Designing a minibinder for a Bacillota nucleotidyltransferase domain-containing protein

The target is a nucleotidyltransferase domain-containing protein from Bacillota: MRTAKRPKQMNIEPQMGALVRYLQAQDDILAAYLYGSYGTPYQTALSDIDIALLFYREKKPDLRRLLSLEAGIAQICATDDLNVVVLNDADVILQHRVLETGRPLLEKELAAVSDFRERVFVVYGDFEPFYRAFCRDYDRALREAFVRDRPGQAER

The starting binder: SEEERKRRIVAELRRFFFNLKERVERLIRSKGRKGRRALVAIAREVGVEEVIDEAIEFLDENPEEVIRRFDRPLDRYAERAIREIES

This is the structural model for those sequences.
Amino acid sequence: MRTAKRPKQMNIEPQMGALVRYLQAQDDILAAYLYGSYGTPYQTALSDIDIALLFYREKKPDLRRLLSLEAGIAQICATDDLNVVVLNDADVILQHRVLETGRPLLEKELAAVSDFRERVFVVYGDFEPFYRAFCRDYDRALREAFVRDRPGQAER
Amino acid sequence: SEEERKRRIVAELRRFFFNLKERVERLIRSKGRKGRRALVAIAREVGVEEVIDEAIEFLDENPEEVIRRFDRPLDRYAERAIREIES
Repeated sequence: MRTAKRPKQMNIEPQMGALVRYLQAQDDILAAYLYGSYGTPYQTALSDIDIALLFYREKKPDLRRLLSLEAGIAQICATDDLNVVVLNDADVILQHRVLETGRPLLEKELAAVSDFRERVFVVYGDFEPFYRAFCRDYDRALREAFVRDRPGQAER
Repeated sequence: SEEERKRRIVAELRRFFFNLKERVERLIRSKGRKGRRALVAIAREVGVEEVIDEAIEFLDENPEEVIRRFDRPLDRYAERAIREIES
């Protein structure tokens, strides 16, 4: 146990059982994932807790429902440094990353999760060449836009 | 079908660019260090992290110009890519 001698890093492992039970009790949530830097070598004291929620298709939340879920999760984890996304509405790049590298907290119906995962994989495979080309073109455009016109560059 | 596949790719392109643009604009307008760190994380995801340090230096002086510089190339690329897929 090494937490007593370091700057405080977020550790929600003691709360994980309660978090999973809370999410399990929500009848609109099909699956939930912990993703991002938490539990990785890149976690810092400033890192957020990143949670992705997959809802049943007919039960996607409105804003009030999402805020209620965020408040419940924040209460259980004893932190406001929380980011919750609706995985159903995320772009396929984020969906793929969550499914490939995230830690499953809950998967209520494995067949339904498998169907979602398959759709993401197929769509990601079709989309990846456009994404890769976009990243190259966008990097070039941003370098031209920012490197050439930097603020305070009058005294070169 | 091929037409259904094309419609799916176009839908994903629109979703990706809308979400990216919304996040960038929100983060550029947000206050404090947390917003800047989130912008770096997004830039790392799309492979442009080297430019973001320079954009952050520019951000405090002219946030709306930063937004325009991120958004304009996104709009151009998205429109071109969608046209090529639908043609």

Every structure here is predicted, and every verdict on binding is computed from those structures, not measured.

What happens on changing the binder's phenylalanine 16 to lysine, valine 46 to leucine, valine 48 to phenylalanine and valine 51 to lysine? Phe16, on helix 1, lies among target Asp91, Ile93, Phe127, Tyr131 and Phe134. Val46 has no steady partner, Val48 touches target Asp139 and Leu142, and Val51 meets target Phe146. Predicted binding is greatly reduced, and the binder cannot be placed reliably. Burying a charge at position 16 is a plausible cause, though the substitutions cannot be separated.

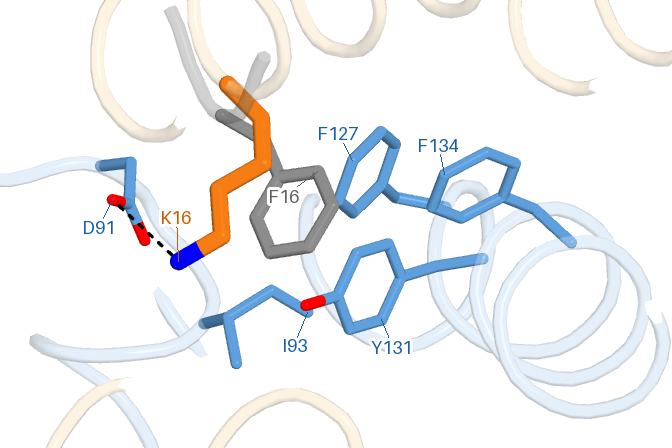
Phenylalanine 16 to lysine, with the old side chain gray, the new one orange, and target Asp91, Ile93, Phe127, Tyr131 and Phe134 blue. The close-ups each come from a single predicted structure, whose polar contacts are dashed; the text goes by what most predictions agree on, which may be fewer bonds.

What about phenylalanine 70 to methionine with leucine 74 to isoleucine? Both sit on helix 4, the first against target Leu142 and Phe146, the second against target Phe134 and Tyr138. The pair is predicted to bind better and becomes the incumbent, the design that further substitutions build on. Met70 keeps target Phe146, Ile74 keeps both partners, and binder Glu45 gains a salt bridge to target Arg97. Either reshaped side chain may fit the aromatic surface more comfortably.

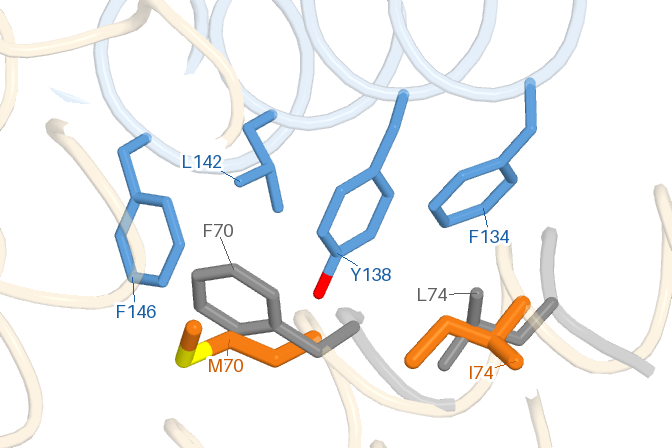
Phenylalanine 70 to methionine and leucine 74 to isoleucine, beside target Phe134, Tyr138, Leu142 and Phe146.

How does tyrosine 77 to methionine fare? This helix 4 tyrosine rests on target Ala133, Phe134 and Asp137 and hydrogen-bonds to the backbone of target Phe130. The variant comes out far behind in the prediction. Methionine touches target Phe134, Asp137 and Tyr138 but loses the bond, suggesting that the ring and its hydroxyl matter.

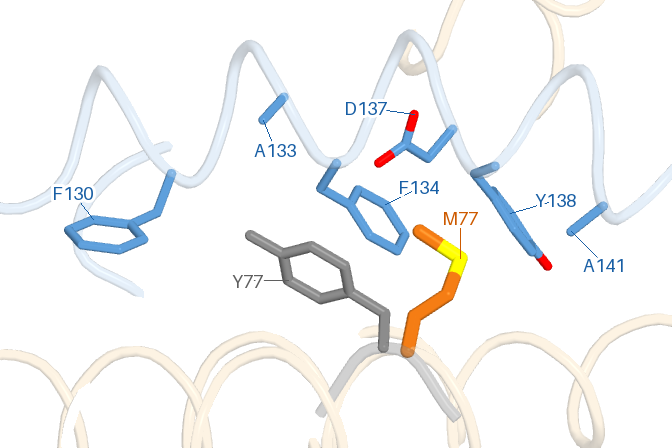
Tyrosine 77 to methionine, with target Phe130, Ala133, Phe134, Asp137 and Tyr138.

Does phenylalanine 17 to leucine help or hurt? The ring reaches from helix 1 to target Phe134. The substitution is expected to help and is kept. Leucine holds that contact, while binder Tyr77 regains a hydrogen bond to the same residue's backbone. A smaller side chain may let its neighbors settle.

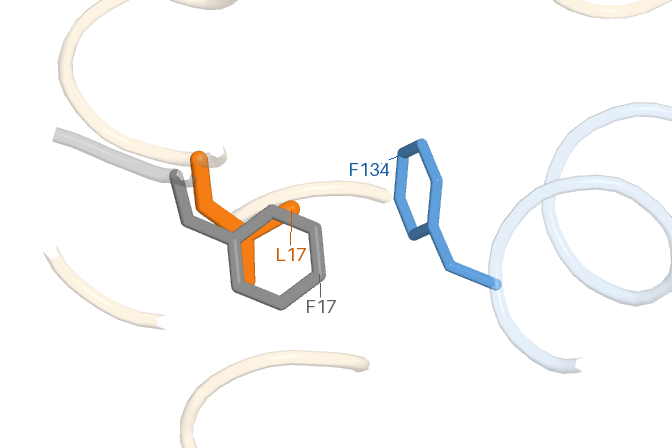
Phenylalanine 17 to leucine, beside target Phe134.

What follows from glutamate 12 to glutamine, arginine 33 to alanine, arginine 44 to glutamate and phenylalanine 58 to methionine? Glu12, on helix 1, hydrogen-bonds to the backbone of target Val92. Arg33, in a loop, pairs with target Asp81, Arg44 grazes target Tyr42, and Phe58 meets target Phe146. Predicted binding is essentially unchanged, so the incumbent stays. Gln12 preserves the bond while the other three positions lose most of their contact, which suggests that position 12 needs no charge.

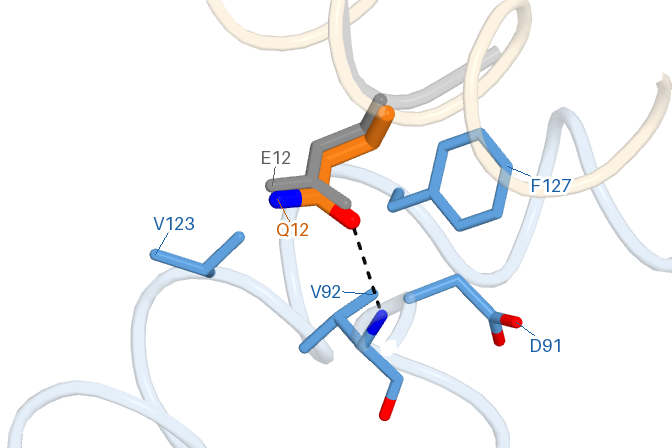
Glutamate 12 to glutamine, with target Asp91, Val92, Val123 and Phe127.

What does valine 46 to leucine do alone? In the incumbent, this helix 2 valine touches target Tyr138. Predicted binding is improved, and leucine is carried forward. It also reaches target Tyr131 and Cys135, probably filling space that valine leaves empty. Its companions in the first step may have masked this benefit.

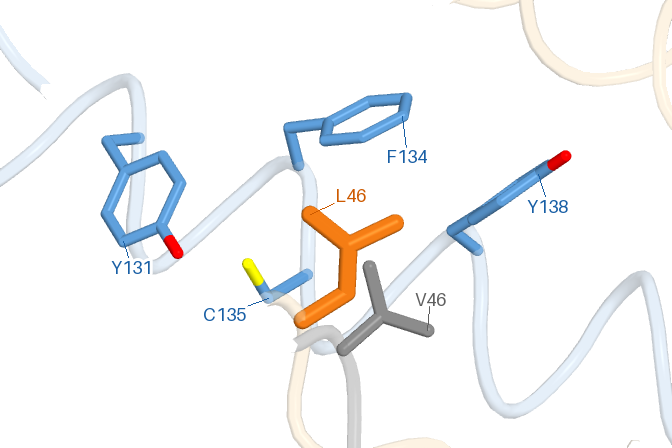
Valine 46 to leucine, among target Tyr131, Phe134, Cys135 and Tyr138.

What comes of arginine 37 to glutamine, valine 51 to methionine, methionine 70 to isoleucine and tyrosine 77 to methionine? Arg37 touches target Leu46, Val51 and Met70 both meet target Phe146, and Tyr77 bonds to the target backbone at Phe130 and Phe134. This set is predicted to bind much worse. Gln37 adds a hydrogen bond to target Leu46 and positions 51 and 70 keep their partners, but Met77 loses both bonds. Given its earlier result alone, Met77 could explain the drop.

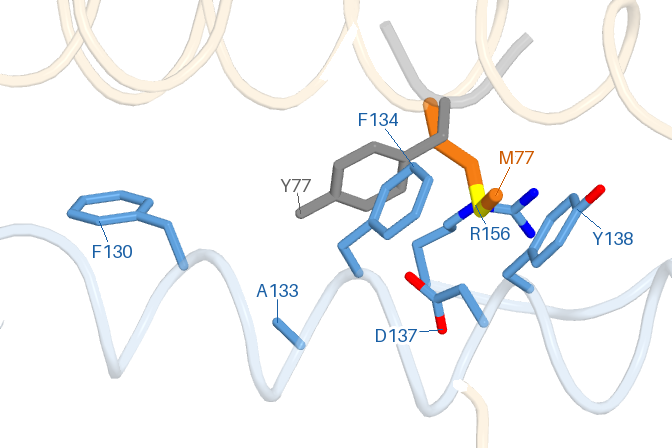
Tyrosine 77 to methionine, near target Phe130, Ala133, Phe134, Asp137 and Tyr138.

How about glutamate 12 to proline? Besides bonding to target Val92, the glutamate lies against target Val123 and Phe127. The change is expected to hurt. Proline keeps the latter contacts but loses Val92, and binder Arg5 loses its salt bridge to target Asp126. The missing hydrogen bond is a likely cause, perhaps along with distortion of helix 1.

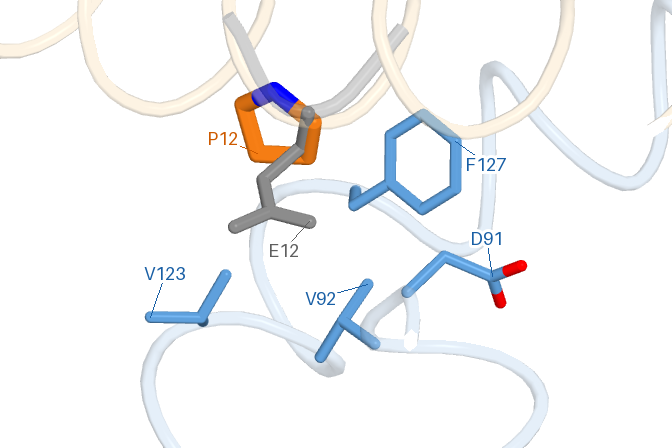
Glutamate 12 to proline, with target Asp91, Val92, Val123 and Phe127.

Where do arginine 15 to lysine, arginine 37 to glutamate, valine 51 to alanine and phenylalanine 58 to alanine lead? Arg15 touches target Asp91 and Arg37 target Leu46. On helix 3, Val51 meets target Leu142, Arg143 and Phe146, and Phe58 now meets target Pro151. The combination comes out ahead in the prediction and becomes the incumbent. Glu37 gains hydrogen bonds to Thr44 and Ser47 in a target loop, Lys15 keeps its partner, Ala51 retains only target Leu142, and Ala58 has no lasting contact. The new bonds may outweigh the lost packing, but no substitution is tested alone.

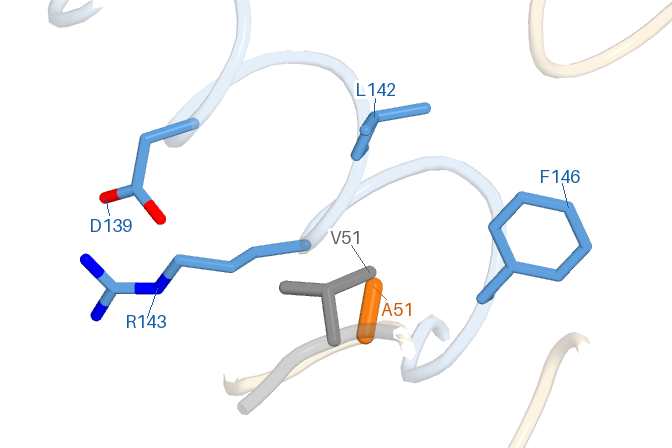
Valine 51 to alanine, beside target Asp139, Leu142, Arg143 and Phe146.

What is the effect of glutamate 12 to isoleucine? The glutamate still bonds to target Val92 and touches target Val123 and Phe127. Predicted binding is reduced. Isoleucine meets target Val92 and Phe127 without the bond, and its helix 1 neighbors lose contact with target Asp91. Together with glutamine and proline, this points to hydrogen bonding as the position's job.

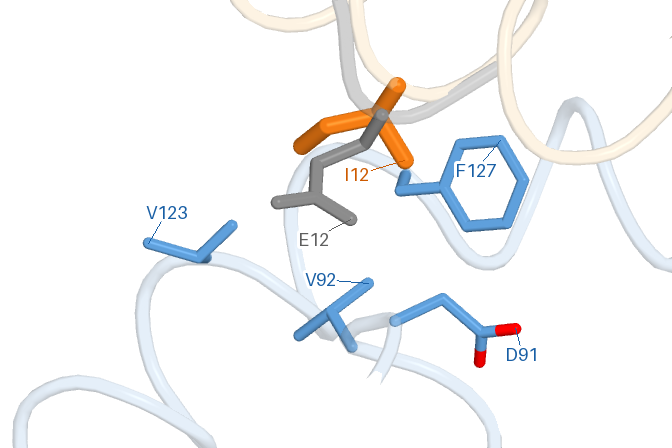
Glutamate 12 to isoleucine, with target Asp91, Val92, Val123 and Phe127.

What if a step combines arginine 5 to asparagine, lysine 15 to asparagine, arginine 76 to tryptophan and tyrosine 77 to threonine? Arg5 pairs with target Asp126, Lys15 touches target Asp91, Arg76 brushes target Ala141, and Tyr77 bonds to the target backbone. The result is predicted to bind worse. Trp76 settles against target Ala141, but Asn5 loses the salt bridge and Thr77 the backbone bonds. Either loss could contribute.

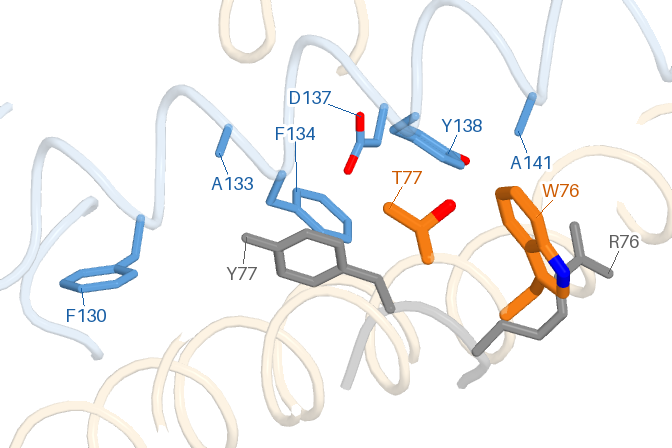
Tyrosine 77 to threonine and arginine 76 to tryptophan, with target Phe130, Phe134, Asp137, Tyr138 and Ala141.

How does the binder respond to arginine 5 to tyrosine, arginine 8 to histidine, phenylalanine 16 to aspartate and alanine 51 to arginine? Both arginines pair with target Asp126, Phe16 occupies its largely aromatic pocket, and Ala51 touches target Leu142. Predicted binding falls sharply, leaving no trustworthy arrangement to inspect. A charge at position 16 is again a suspect, though not the only one.

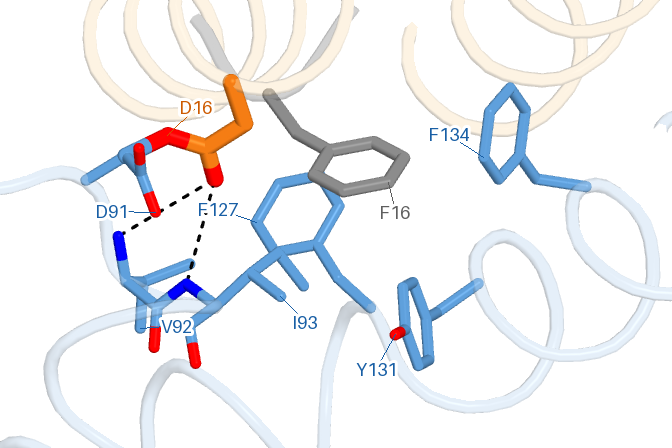
Phenylalanine 16 to aspartate, among target Asp91, Ile93, Phe127, Tyr131 and Phe134.

What does tyrosine 77 to glutamate bring? The tyrosine lies beside target Asp137 while bonding to target Phe130 and Phe134. This variant comes out behind in the prediction. Glutamate loses those bonds and puts a negative charge near target Asp137, whose salt bridge with binder Arg80 disappears. Repulsion may contribute, but the lost ring and bonds are what every replacement here shares.

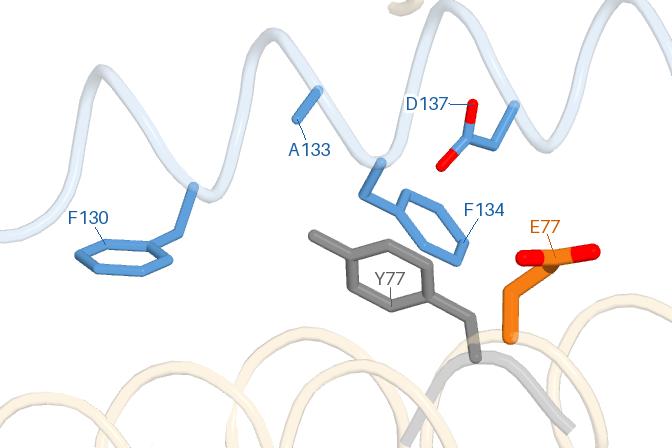
Tyrosine 77 to glutamate, beside target Phe130, Ala133, Phe134 and Asp137.

And phenylalanine 16 to arginine, by itself? The ring contacts target Asp91, Ile93, Phe127, Tyr131 and Phe134. The design is predicted to bind far worse. Arginine gains a salt bridge to target Asp91 and a hydrogen bond to target Tyr131, yet abandons both phenylalanines. New polar contacts apparently cannot repay the lost aromatic packing.

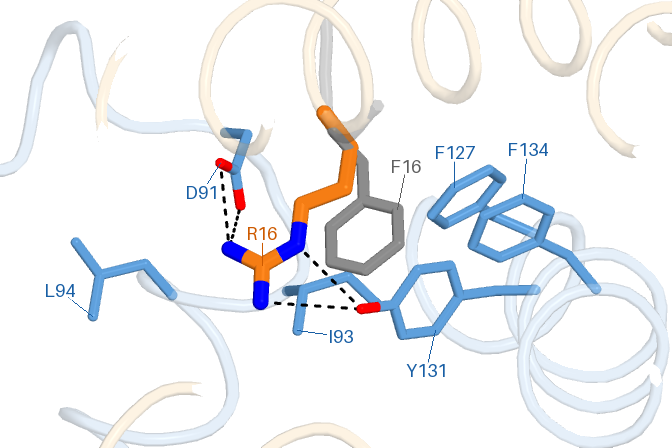
Phenylalanine 16 to arginine, among target Asp91, Ile93, Phe127, Tyr131 and Phe134.

What results from isoleucine 9 to tyrosine with lysine 34 to glutamate? Ile9, on helix 1, touches target Asp126 and Phe130, while Lys34, on helix 2, pairs with target Asp48 and Asp81. The step is expected to hurt. Tyr9 keeps its partners, whereas Glu34 loses both salt bridges and rests on target Leu46. Charge reversal is a plausible cause, though tyrosine's bulk cannot be excluded.

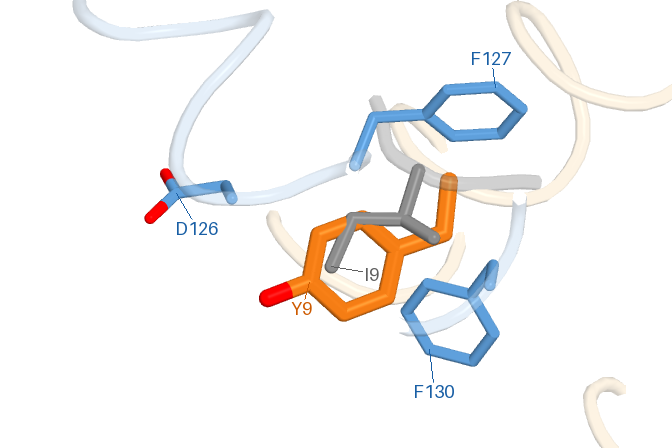
Isoleucine 9 to tyrosine, with target Asp126, Phe127 and Phe130.

How does glutamate 50 to lysine turn out? This helix 3 glutamate forms a salt bridge with target Arg143. Predicted binding stays about level, and the incumbent is retained. Lysine only skims that arginine, so the bridge seems to add little, perhaps because water competes for it.

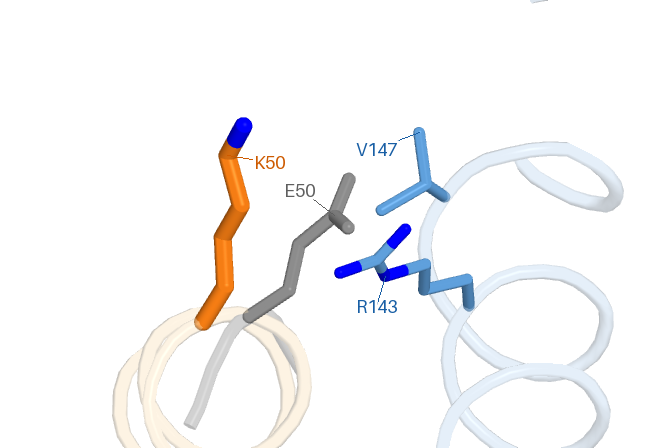
Glutamate 50 to lysine, near target Arg143 and Val147.

The best design overall, predicted to bind far better than the start, carries Lys15, Leu17, Glu37, Leu46, Ala51, Ala58, Met70 and Ile74: SEEERKRRIVAELRKFLFNLKERVERLIRSKGRKGREALVAIARELGVEEAIDEAIEALDENPEEVIRRMDRPIDRYAERAIREIES

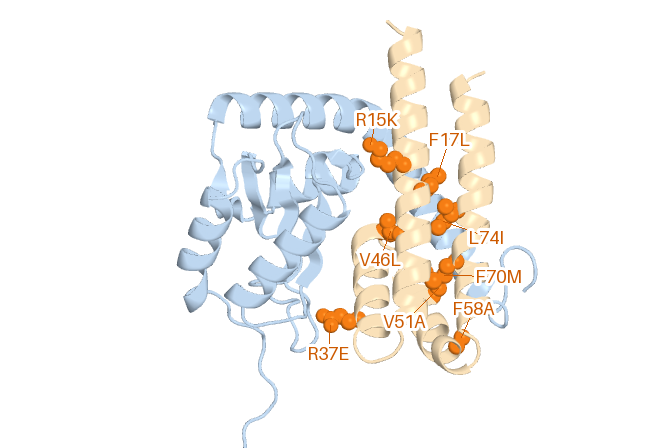
The final complex, with the target pale blue, the binder pale orange, and side chains that differ from the start as orange spheres.

The predictions favor a binder that covers the target's aromatic helical surface, from Phe127 to Phe146. The clearest anchors on the binder are Phe16 in its pocket, Tyr77 bonded to the target backbone, and a hydrogen-bonding glutamate or glutamine at position 12. Leucine suits positions 17 and 46. Met70 with Ile74, and Glu37 with Lys15, Ala51 and Ala58, are supported only as groups.

The predictions argue against charge at position 16, replacing Tyr77, and proline or isoleucine at position 12. More tentatively, they favor keeping binder Arg5 and Lys34 positive opposite the target's aspartates, while position 50 tolerates either charge.